Designing a nanobody against ribosomal protein uS10

The target is an archaeal uS10, a protein of the small ribosomal subunit.

Target sequence: MGKARIKLIGRDPKELDEVSKQIVEIAKGTGVPISGPIPLPTKKLIVATRKTPCGDGSDTYEKWQMRIHKRLIEIGGDERTLRQIMRVKVPDTVKIEITIS

Starting nanobody: DVQLVESGGGLVQPGGSLRLSCAASGFTSSLEEESWFRQAPGKEREFIGAIVIRKPLSYYAVSEKGRFTISRDNSKNTLYLQMNSLRPEDTAVYYCAARKRAEISTSEKDVDYWGQGTLVTVSS

Here is the predicted structure of the unmutated complex.
Amino acid sequence: MGKARIKLIGRDPKELDEVSKQIVEIAKGTGVPISGPIPLPTKKLIVATRKTPCGDGSDTYEKWQMRIHKRLIEIGGDERTLRQIMRVKVPDTVKIEITIS
Amino acid sequence: DVQLVESGGGLVQPGGSLRLSCAASGFTSSLEEESWFRQAPGKEREFIGAIVIRKPLSYYAVSEKGRFTISRDNSKNTLYLQMNSLRPEDTAVYYCAARKRAEISTSEKDVDYWGQGTLVTVSS
């Protein structure tokens, strides 16, 4: 009937891949069409902070980098399949966004 | 029982942004899902998106094309709707809704509690 786009968002690509596997297995088990998982572009957040200055006036900077990884899965819209996906146990560090058309 | 109170509506120019809030009070531990709907003049009420309380899961109707974002502050029992790139067709009364059971459903028939609505007008 419709389609569902499932976006997984997190900092740890291993966790994203584990959750992606569970979703794929559910979709295969219920027989809906499935596409993906497709890695989406990683979002890079960079923050430069000053390190402790030394007494001779030299300055150094520390670069902090955070990467936001994403995976996209498309499945055929099926209420039973989506309900099973909603019950997947997901670490707090992984966000699931579903777009229903 | 459960009461939902929306706030943050008002007049905004096209292209602008607005953040709506929905404060939940009462027996809120019974709730598993909160959502936003809207009703434009002369139209039926339509689903915008929902968040599952205490899980990192949200879902949206595709019509927003990513302009709207739902978030929740669980410590304040407050649901938010961030609306960006607003257009005149976004003019509507926006409603907060809650359900006792979390289901991936866009239907208003399964809503257990409704807020009173807050008017958003997008006009130059």

Residues are numbered sequentially along each chain, without an antibody scheme. The site on the target comprises a strand from Lys95 to Ser101, a helix bearing Glu79, Leu82, Arg83 and Met86, and the loop between them. All structures here are computed, and changes in binding reflect how a prediction model rates each interface, with nothing measured.

The binder's CDR2 loop and adjoining framework run along the target strand, hydrogen bonding to the backbone of Ile96, Ile98 and Ile100, while its CDR3 loop meets the helix. Each mutant is compared with the reference, the best design so far, initially the starting nanobody. Swapped residues always belong to the binder, and the residues they touch to the target.

Mutant 1. In CDR2, Ser58 makes backbone hydrogen bonds with Ile96 and Ile98, and Tyr59 rests against Ile98 and Ile100. What happens on swapping serine 58 to lysine and tyrosine 59 to phenylalanine? Result: Predicted affinity decreases, and the starting design remains the reference. The mutant cannot be placed reliably, so contacts offer no explanation.

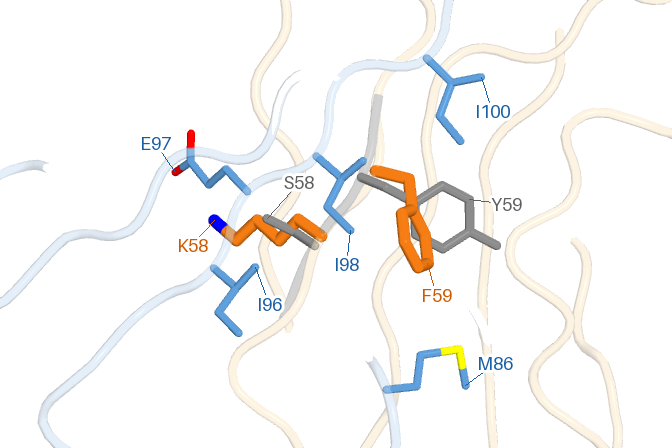
Serine 58 to lysine and tyrosine 59 to phenylalanine, with old side chains gray, new ones orange, and target residues including Ile96, Ile98 and Ile100 blue. Each close-up shows one of several predicted models, with close polar atoms joined by dashes; the text follows the consensus of the predictions, so the two can differ.

Mutant 2. Glu33 in CDR1 has no consistent contact, Ser58 pairs with the target strand, and Ile104 in CDR3 touches Leu82 and Met86. What follows from glutamate 33 to glutamine, serine 58 to threonine and isoleucine 104 to phenylalanine? Result: The modelled interaction gets much stronger, and this becomes the reference. Phe104 lies against Glu79, Leu82, Arg83 and Ile100, Gln33 grazes Met86, and Thr58 keeps the backbone bonds. Binder Val52 and Tyr59 now reach Met86, and binder Lys55 gains a hydrogen bond to the backbone of target Val88. The ring may help by bridging helix and strand, though the swaps share the credit.

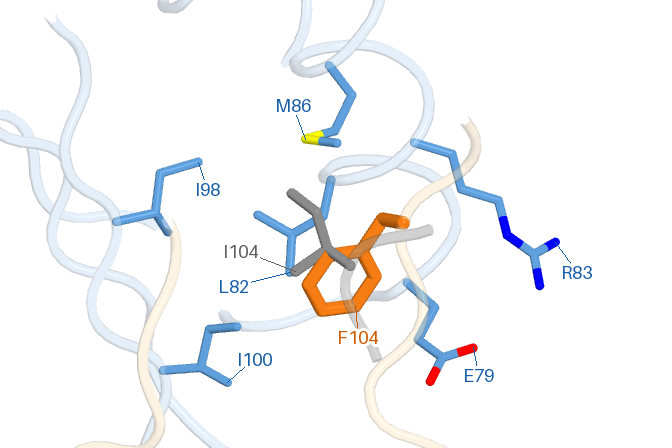
Isoleucine 104 to phenylalanine, with target Glu79, Leu82, Arg83 and Ile100.

Mutant 3. Lys55 in CDR2 bonds to the backbone of Met86 and Val88, Glu103 in CDR3 has no regular partner, and Phe104 spans helix and strand. How do lysine 55 to arginine, glutamate 103 to glycine and phenylalanine 104 to isoleucine fare? Result: They are strongly disfavored by the calculation. No dependable complex emerges, perhaps because the ring is gone and glycine loosens the loop.

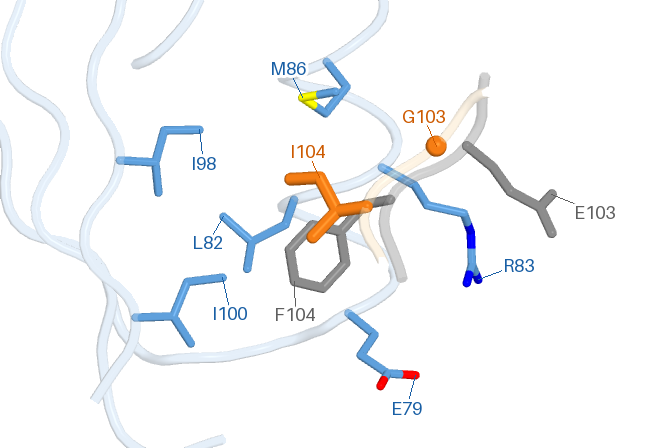
Phenylalanine 104 to isoleucine and glutamate 103 to glycine, with target Glu79, Leu82 and Arg83.

Mutant 4. Thr58 pairs with the strand, Phe104 leans on the helix, and Thr106 in CDR3 just brushes Ile100. What about threonine 58 to serine, phenylalanine 104 to isoleucine and threonine 106 to isoleucine? Result: A much weaker binder is expected, so mutant 2 stays the reference. Its placement is uncertain, leaving lost aromatic packing as only a possible cause.

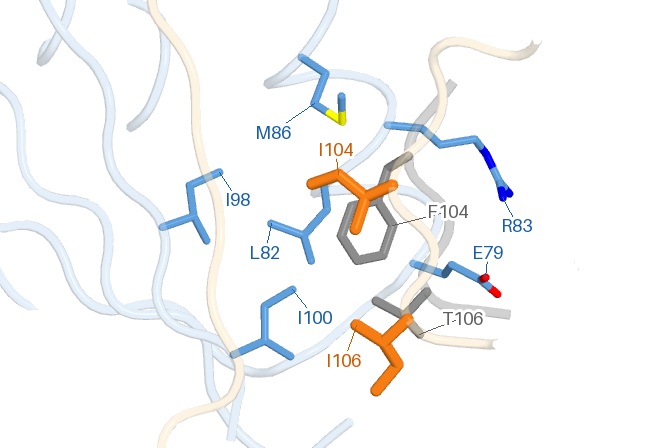
Phenylalanine 104 to isoleucine and threonine 106 to isoleucine, with target Leu82 and Ile100.

Mutant 5. Ala102 in CDR3 grazes Met86, while Phe104 covers Leu82 and its neighbors. What comes of alanine 102 to lysine and phenylalanine 104 to asparagine? Result: Predicted affinity decreases sharply. The model settles on no clear arrangement, and polar side chains plausibly suit this greasy patch poorly.

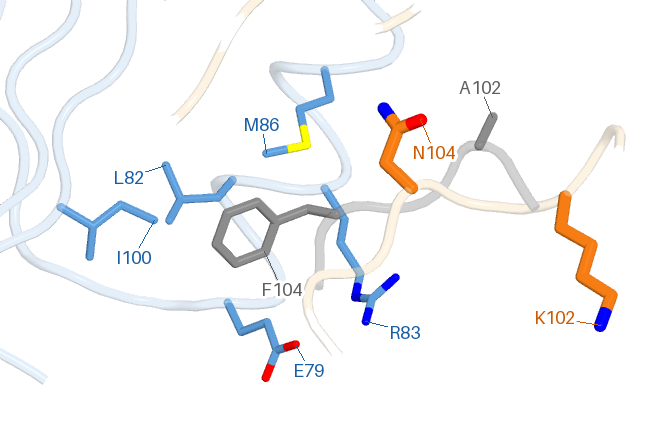
Phenylalanine 104 to asparagine and alanine 102 to lysine, with target Leu82, Arg83 and Met86.

Mutant 6. Lys55 and Thr58 bond to target backbone, and Phe104 reaches from Glu79 to Ile100. How does the design respond to lysine 55 to arginine, threonine 58 to serine and phenylalanine 104 to isoleucine? Result: The modelled interaction gets far weaker. Arg55 and Ser58 preserve the hydrogen bonds, but Ile104 touches only Met86, which binder Val52 and Tyr59 no longer contact. This suggests that the loss lies in packing.

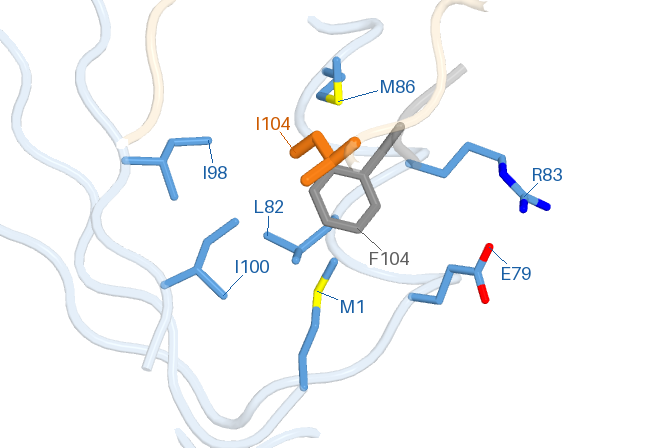
Phenylalanine 104 to isoleucine, with target Leu82, Met86 and Ile100.

Mutant 7. In CDR2, Lys55 bonds to Met86 and Val88, Pro56 touches Asp92 and Val94, and Leu57 sits against Met86 and Ile96. What do lysine 55 to arginine, proline 56 to asparagine and leucine 57 to aspartate do? Result: The calculation heavily disfavors them. No reliable binding geometry is found; burying aspartate's charge among nonpolar residues would probably be costly.

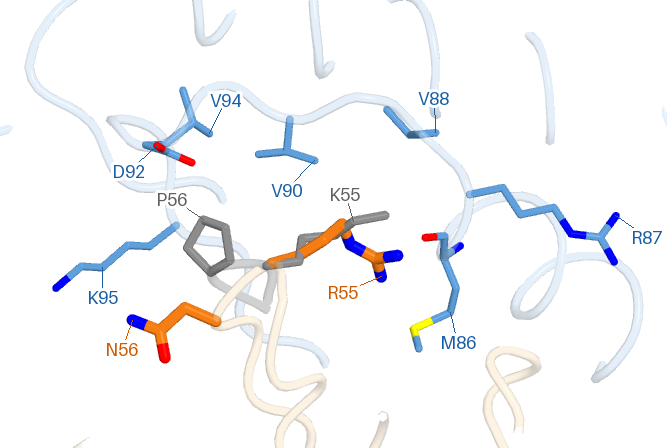
Proline 56 to asparagine and lysine 55 to arginine, overlaid on the reference pose, with target Met86, Val88, Asp92 and Val94.

Mutant 8. Thr58 bonds through its backbone to Ile96 and Ile98, and Thr106 scarcely reaches Ile100. What is the effect of threonine 58 to serine and threonine 106 to methionine? Result: Predicted affinity increases, and both swaps enter the reference. Ser58 keeps the strand pairing, while Met106 settles against Ile100. The longer, flexible, nonpolar side chain is a likely contributor, although neither swap is tested alone.

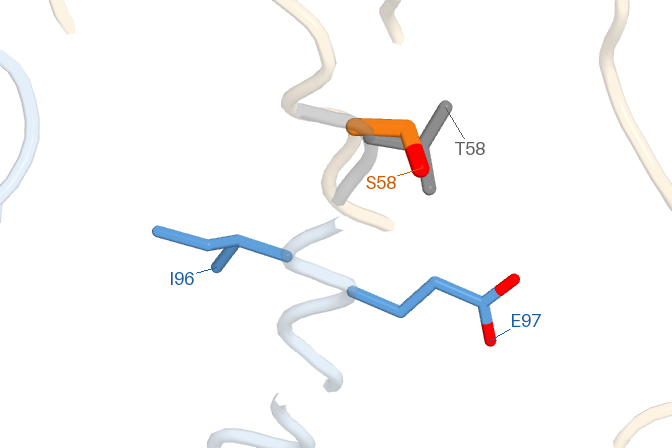
Threonine 58 to serine, with target Ile96 and Glu97.

Mutant 9. Ser58 pairs with the strand, Ala102 lightly touches Met86, and Phe104 meets the helix and Ile100. Where do serine 58 to lysine, alanine 102 to tryptophan and phenylalanine 104 to leucine lead? Result: This is expected to be a far weaker binder than mutant 8. Without a trustworthy complex, crowding by tryptophan and poorer coverage by leucine remain guesses.

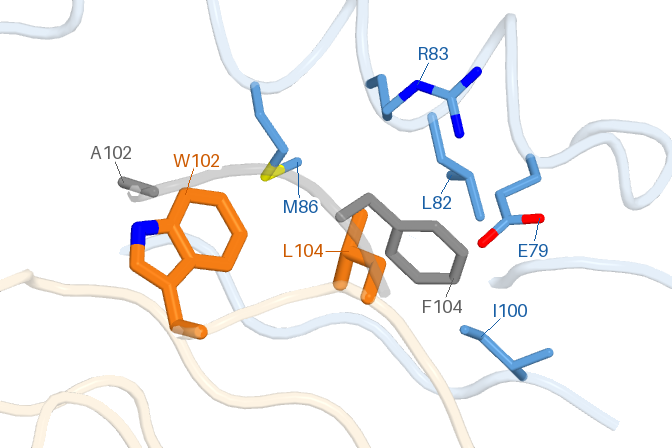
Phenylalanine 104 to leucine and alanine 102 to tryptophan, with target Leu82, Arg83 and Met86.

Mutant 10. Pro56 touches Val94, Leu57 contacts Met86 and Ile96, and Phe104 lies on the helix. What if the swaps are proline 56 to leucine, leucine 57 to isoleucine and phenylalanine 104 to asparagine? Result: Predicted affinity falls steeply. The binder's position is unresolved, possibly because both CDR2 and CDR3 lose their fit.

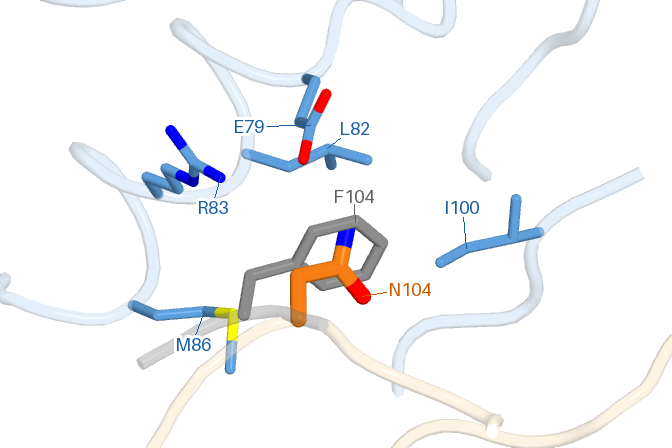
Phenylalanine 104 to asparagine, with target Glu79, Leu82 and Arg83.

Mutant 11. Tyr59 covers Met86, Ile98 and Ile100, sharing the last with Phe104. How do tyrosine 59 to proline and phenylalanine 104 to alanine perform? Result: The pair is strongly disfavored by the calculation. No convincing complex forms. Both rings are lost, and proline, lacking a backbone amide hydrogen, may also distort the paired strand.

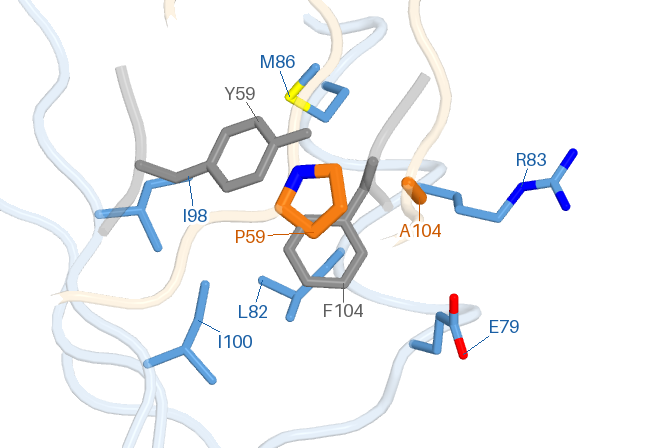
Phenylalanine 104 to alanine and tyrosine 59 to proline, overlaid on the reference pose, with target Met86, Ile98 and Ile100.

Mutant 12. Pro56 rests on Val94, and Phe104 on Glu79, Leu82, Arg83 and Ile100. What changes with proline 56 to valine and phenylalanine 104 to tryptophan? Result: The modelled interaction becomes much weaker. Val56 keeps the backbone bond to Ile96 but touches Lys95 instead of Val94. Trp104 trades Glu79 for Met86 and Ile98, and binder Lys65 reaches target Thr99. These ample contacts do not readily explain the decline.

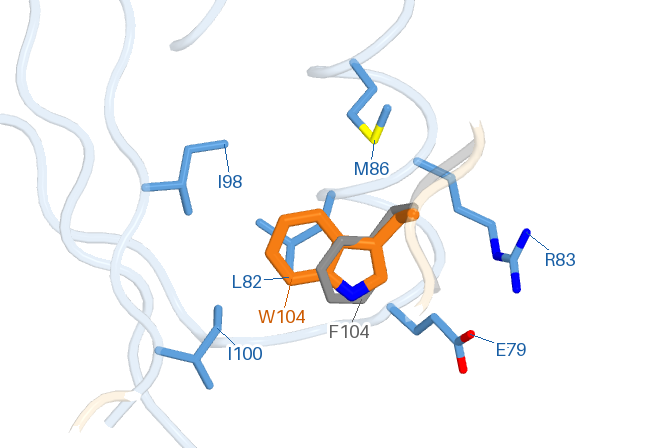
Phenylalanine 104 to tryptophan, with target Leu82, Met86, Ile98 and Ile100.

Mutant 13. Gln33 skims Met86, while Leu57 and Tyr59 press against both Met86 and the strand's isoleucines. What happens with glutamine 33 to valine, leucine 57 to serine and tyrosine 59 to tryptophan? Result: Much weaker binding is predicted. The geometry is uncertain, but serine may leave nonpolar surface uncovered, and tryptophan may fit awkwardly.

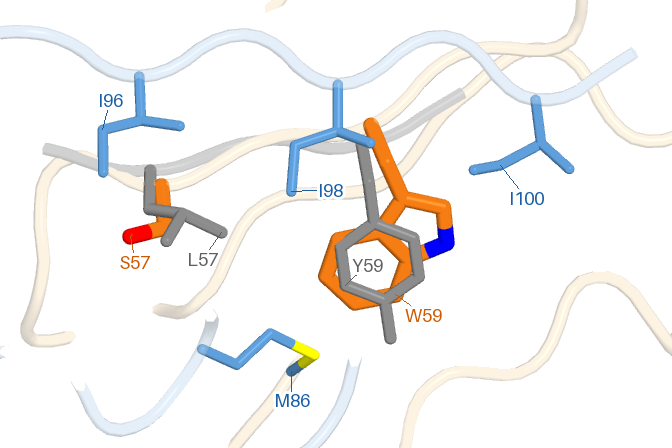
Tyrosine 59 to tryptophan and leucine 57 to serine, with target Met86, Ile96 and Ile98.

Mutant 14. Lys55 bonds to Met86 and Val88 and lies against Val90, while Pro56 contacts Val94. What do lysine 55 to leucine and proline 56 to tryptophan bring? Result: Predicted affinity decreases greatly. Trp56 retains proline's contacts and adds Lys95, but Leu55 merely brushes Met86. Leucine's side chain cannot donate hydrogen bonds, which probably accounts for part of the loss.

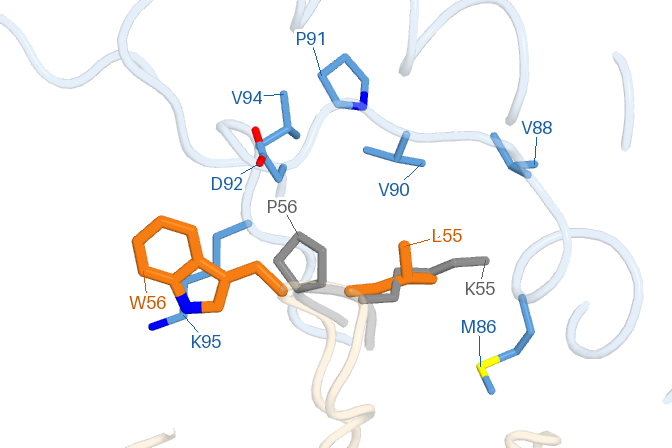
Proline 56 to tryptophan and lysine 55 to leucine, with target Met86, Val88, Val90 and Val94.

Mutant 15. Lys55 and Ser58 hold target backbone, and Phe104 sits between helix and strand. How about lysine 55 to aspartate, serine 58 to histidine and phenylalanine 104 to glutamine? Result: The calculation disfavors this mutant by a wide margin. It has no well-defined placement; aspartate would likely be a poor partner for backbone oxygens, as would glutamine for nonpolar surface.

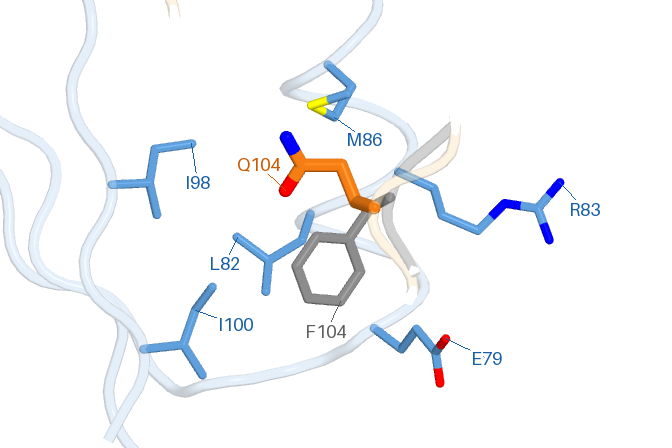
Phenylalanine 104 to glutamine, overlaid on the reference pose, with target Leu82, Arg83 and Ile100.

Mutant 16. Pro56 lies against Val94, and Met106 against Ile100. What follows from proline 56 to leucine and methionine 106 to phenylalanine? Result: A much weaker binder is expected. Both contacts survive, Leu56 adds Lys95, and binder Phe104 gains Met86, so contacts alone give no reason. Proline's rigidity may help shape CDR2.

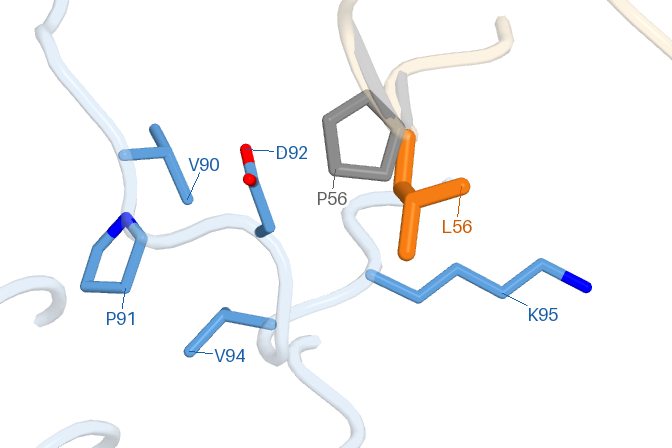
Proline 56 to leucine, with target Val90, Val94 and Lys95.

Mutant 17. Pro56 touches Val94, and Tyr59 lies across Met86, Ile98 and Ile100. How do proline 56 to leucine and tyrosine 59 to arginine compare? Result: The modelled interaction weakens greatly. The complex is poorly defined, perhaps because CDR2 loses stiffness while gaining a charge over nonpolar residues.

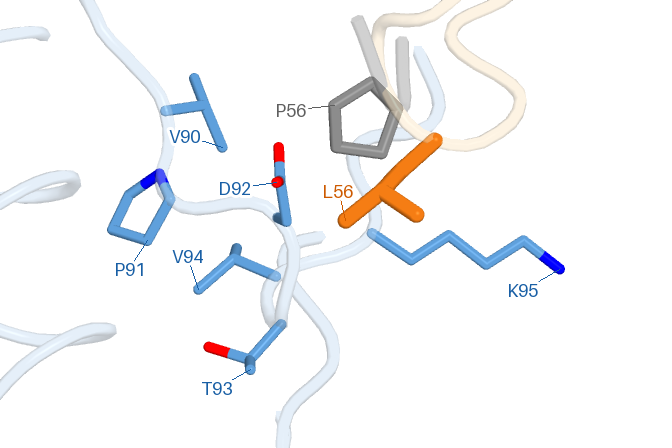
Proline 56 to leucine, with target Asp92, Val94 and Lys95.

Mutant 18. Gln33 grazes Met86, Phe104 contacts the helix and Ile100, and Lys109 in CDR3 has no lasting contact. What comes of glutamine 33 to alanine, phenylalanine 104 to isoleucine and lysine 109 to tyrosine? Result: Predicted affinity drops sharply. No reliable structure shows why, though Phe104 has the most contact to lose.

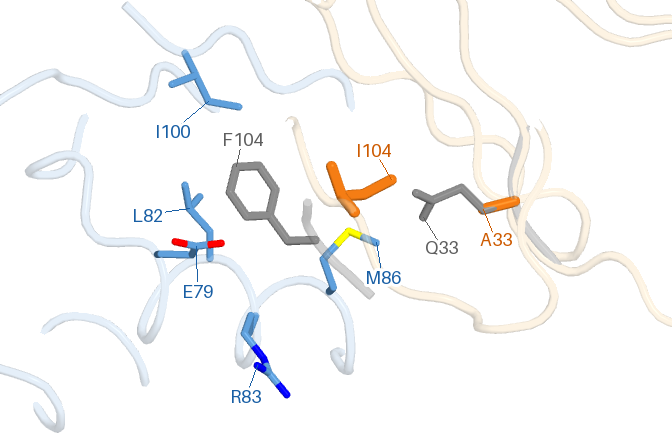
Phenylalanine 104 to isoleucine and glutamine 33 to alanine, overlaid on the reference pose, with target Leu82 and Met86.

Mutant 19. Lys55 bonds to Met86 and Val88 and touches Val90, while Phe104 meets Glu79, Leu82, Arg83 and Ile100. What do lysine 55 to arginine and phenylalanine 104 to isoleucine do? Result: They are heavily disfavored by the calculation. Arg55 keeps the hydrogen bonds but leaves Val90, and Ile104 reaches only Leu82 and Met86. Binder Tyr59 loses its packing with Met86, as does binder Val62 with Ile100, again suggesting a looser nonpolar interface.

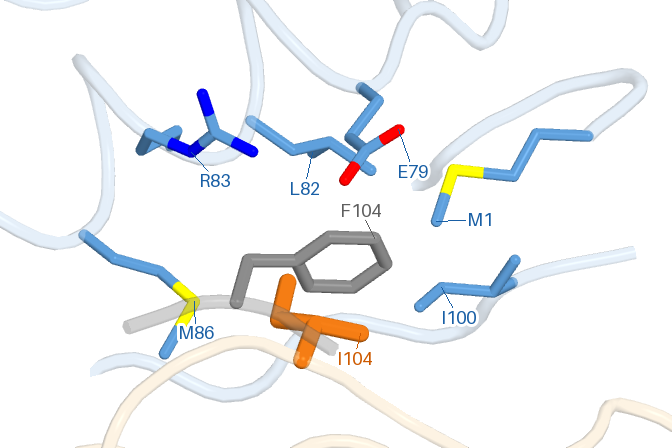
Phenylalanine 104 to isoleucine, with target Glu79, Leu82, Met86 and Ile100.

The best design is mutant 8, which differs from the start by glutamate 33 to glutamine, isoleucine 104 to phenylalanine and threonine 106 to methionine. It is expected to be a much stronger binder than the starting nanobody, though its interface is predicted with only moderate confidence.

Final sequence: DVQLVESGGGLVQPGGSLRLSCAASGFTSSLEQESWFRQAPGKEREFIGAIVIRKPLSYYAVSEKGRFTISRDNSKNTLYLQMNSLRPEDTAVYYCAARKRAEFSMSEKDVDYWGQGTLVTVSS

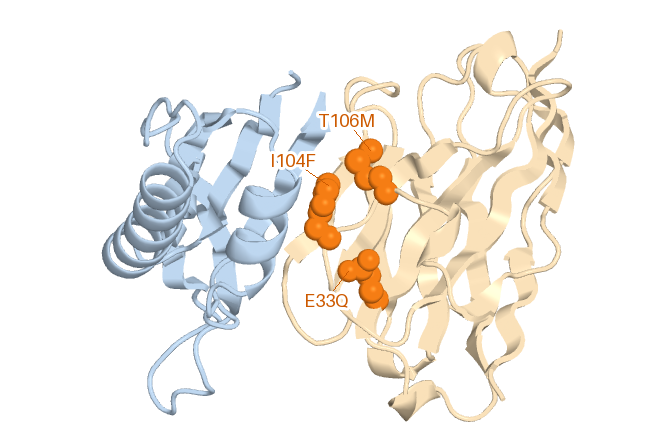
The whole final complex, with the target pale blue, the binder pale orange and side chains that differ from the start as orange spheres.

The predictions favor a binder that pairs with the target's strand and covers the nonpolar surface between that strand and the helix. Binder positions 56, 58, 60 and 62 supply the backbone pairing, with a small serine or threonine at 58. Alongside them, the favored designs keep a hydrogen bond donor in Lys55, a rigid Pro56, and Leu57 and Tyr59 to cover target Met86 and the strand's isoleucines. In CDR3, the preferred combination is phenylalanine at 104, spanning helix and strand, and methionine at 106 against target Ile100.

The calculation disfavors every mutant that replaces Phe104, whether with a smaller, polar or larger residue, and every one that alters Lys55, Pro56, Leu57 or Tyr59. It also argues against lysine or histidine at 58 and bulky residues at 102. Because swaps always come in groups, these preferences are inferences, best supported at 104 and 56, where many different replacements accompany weaker predicted binding.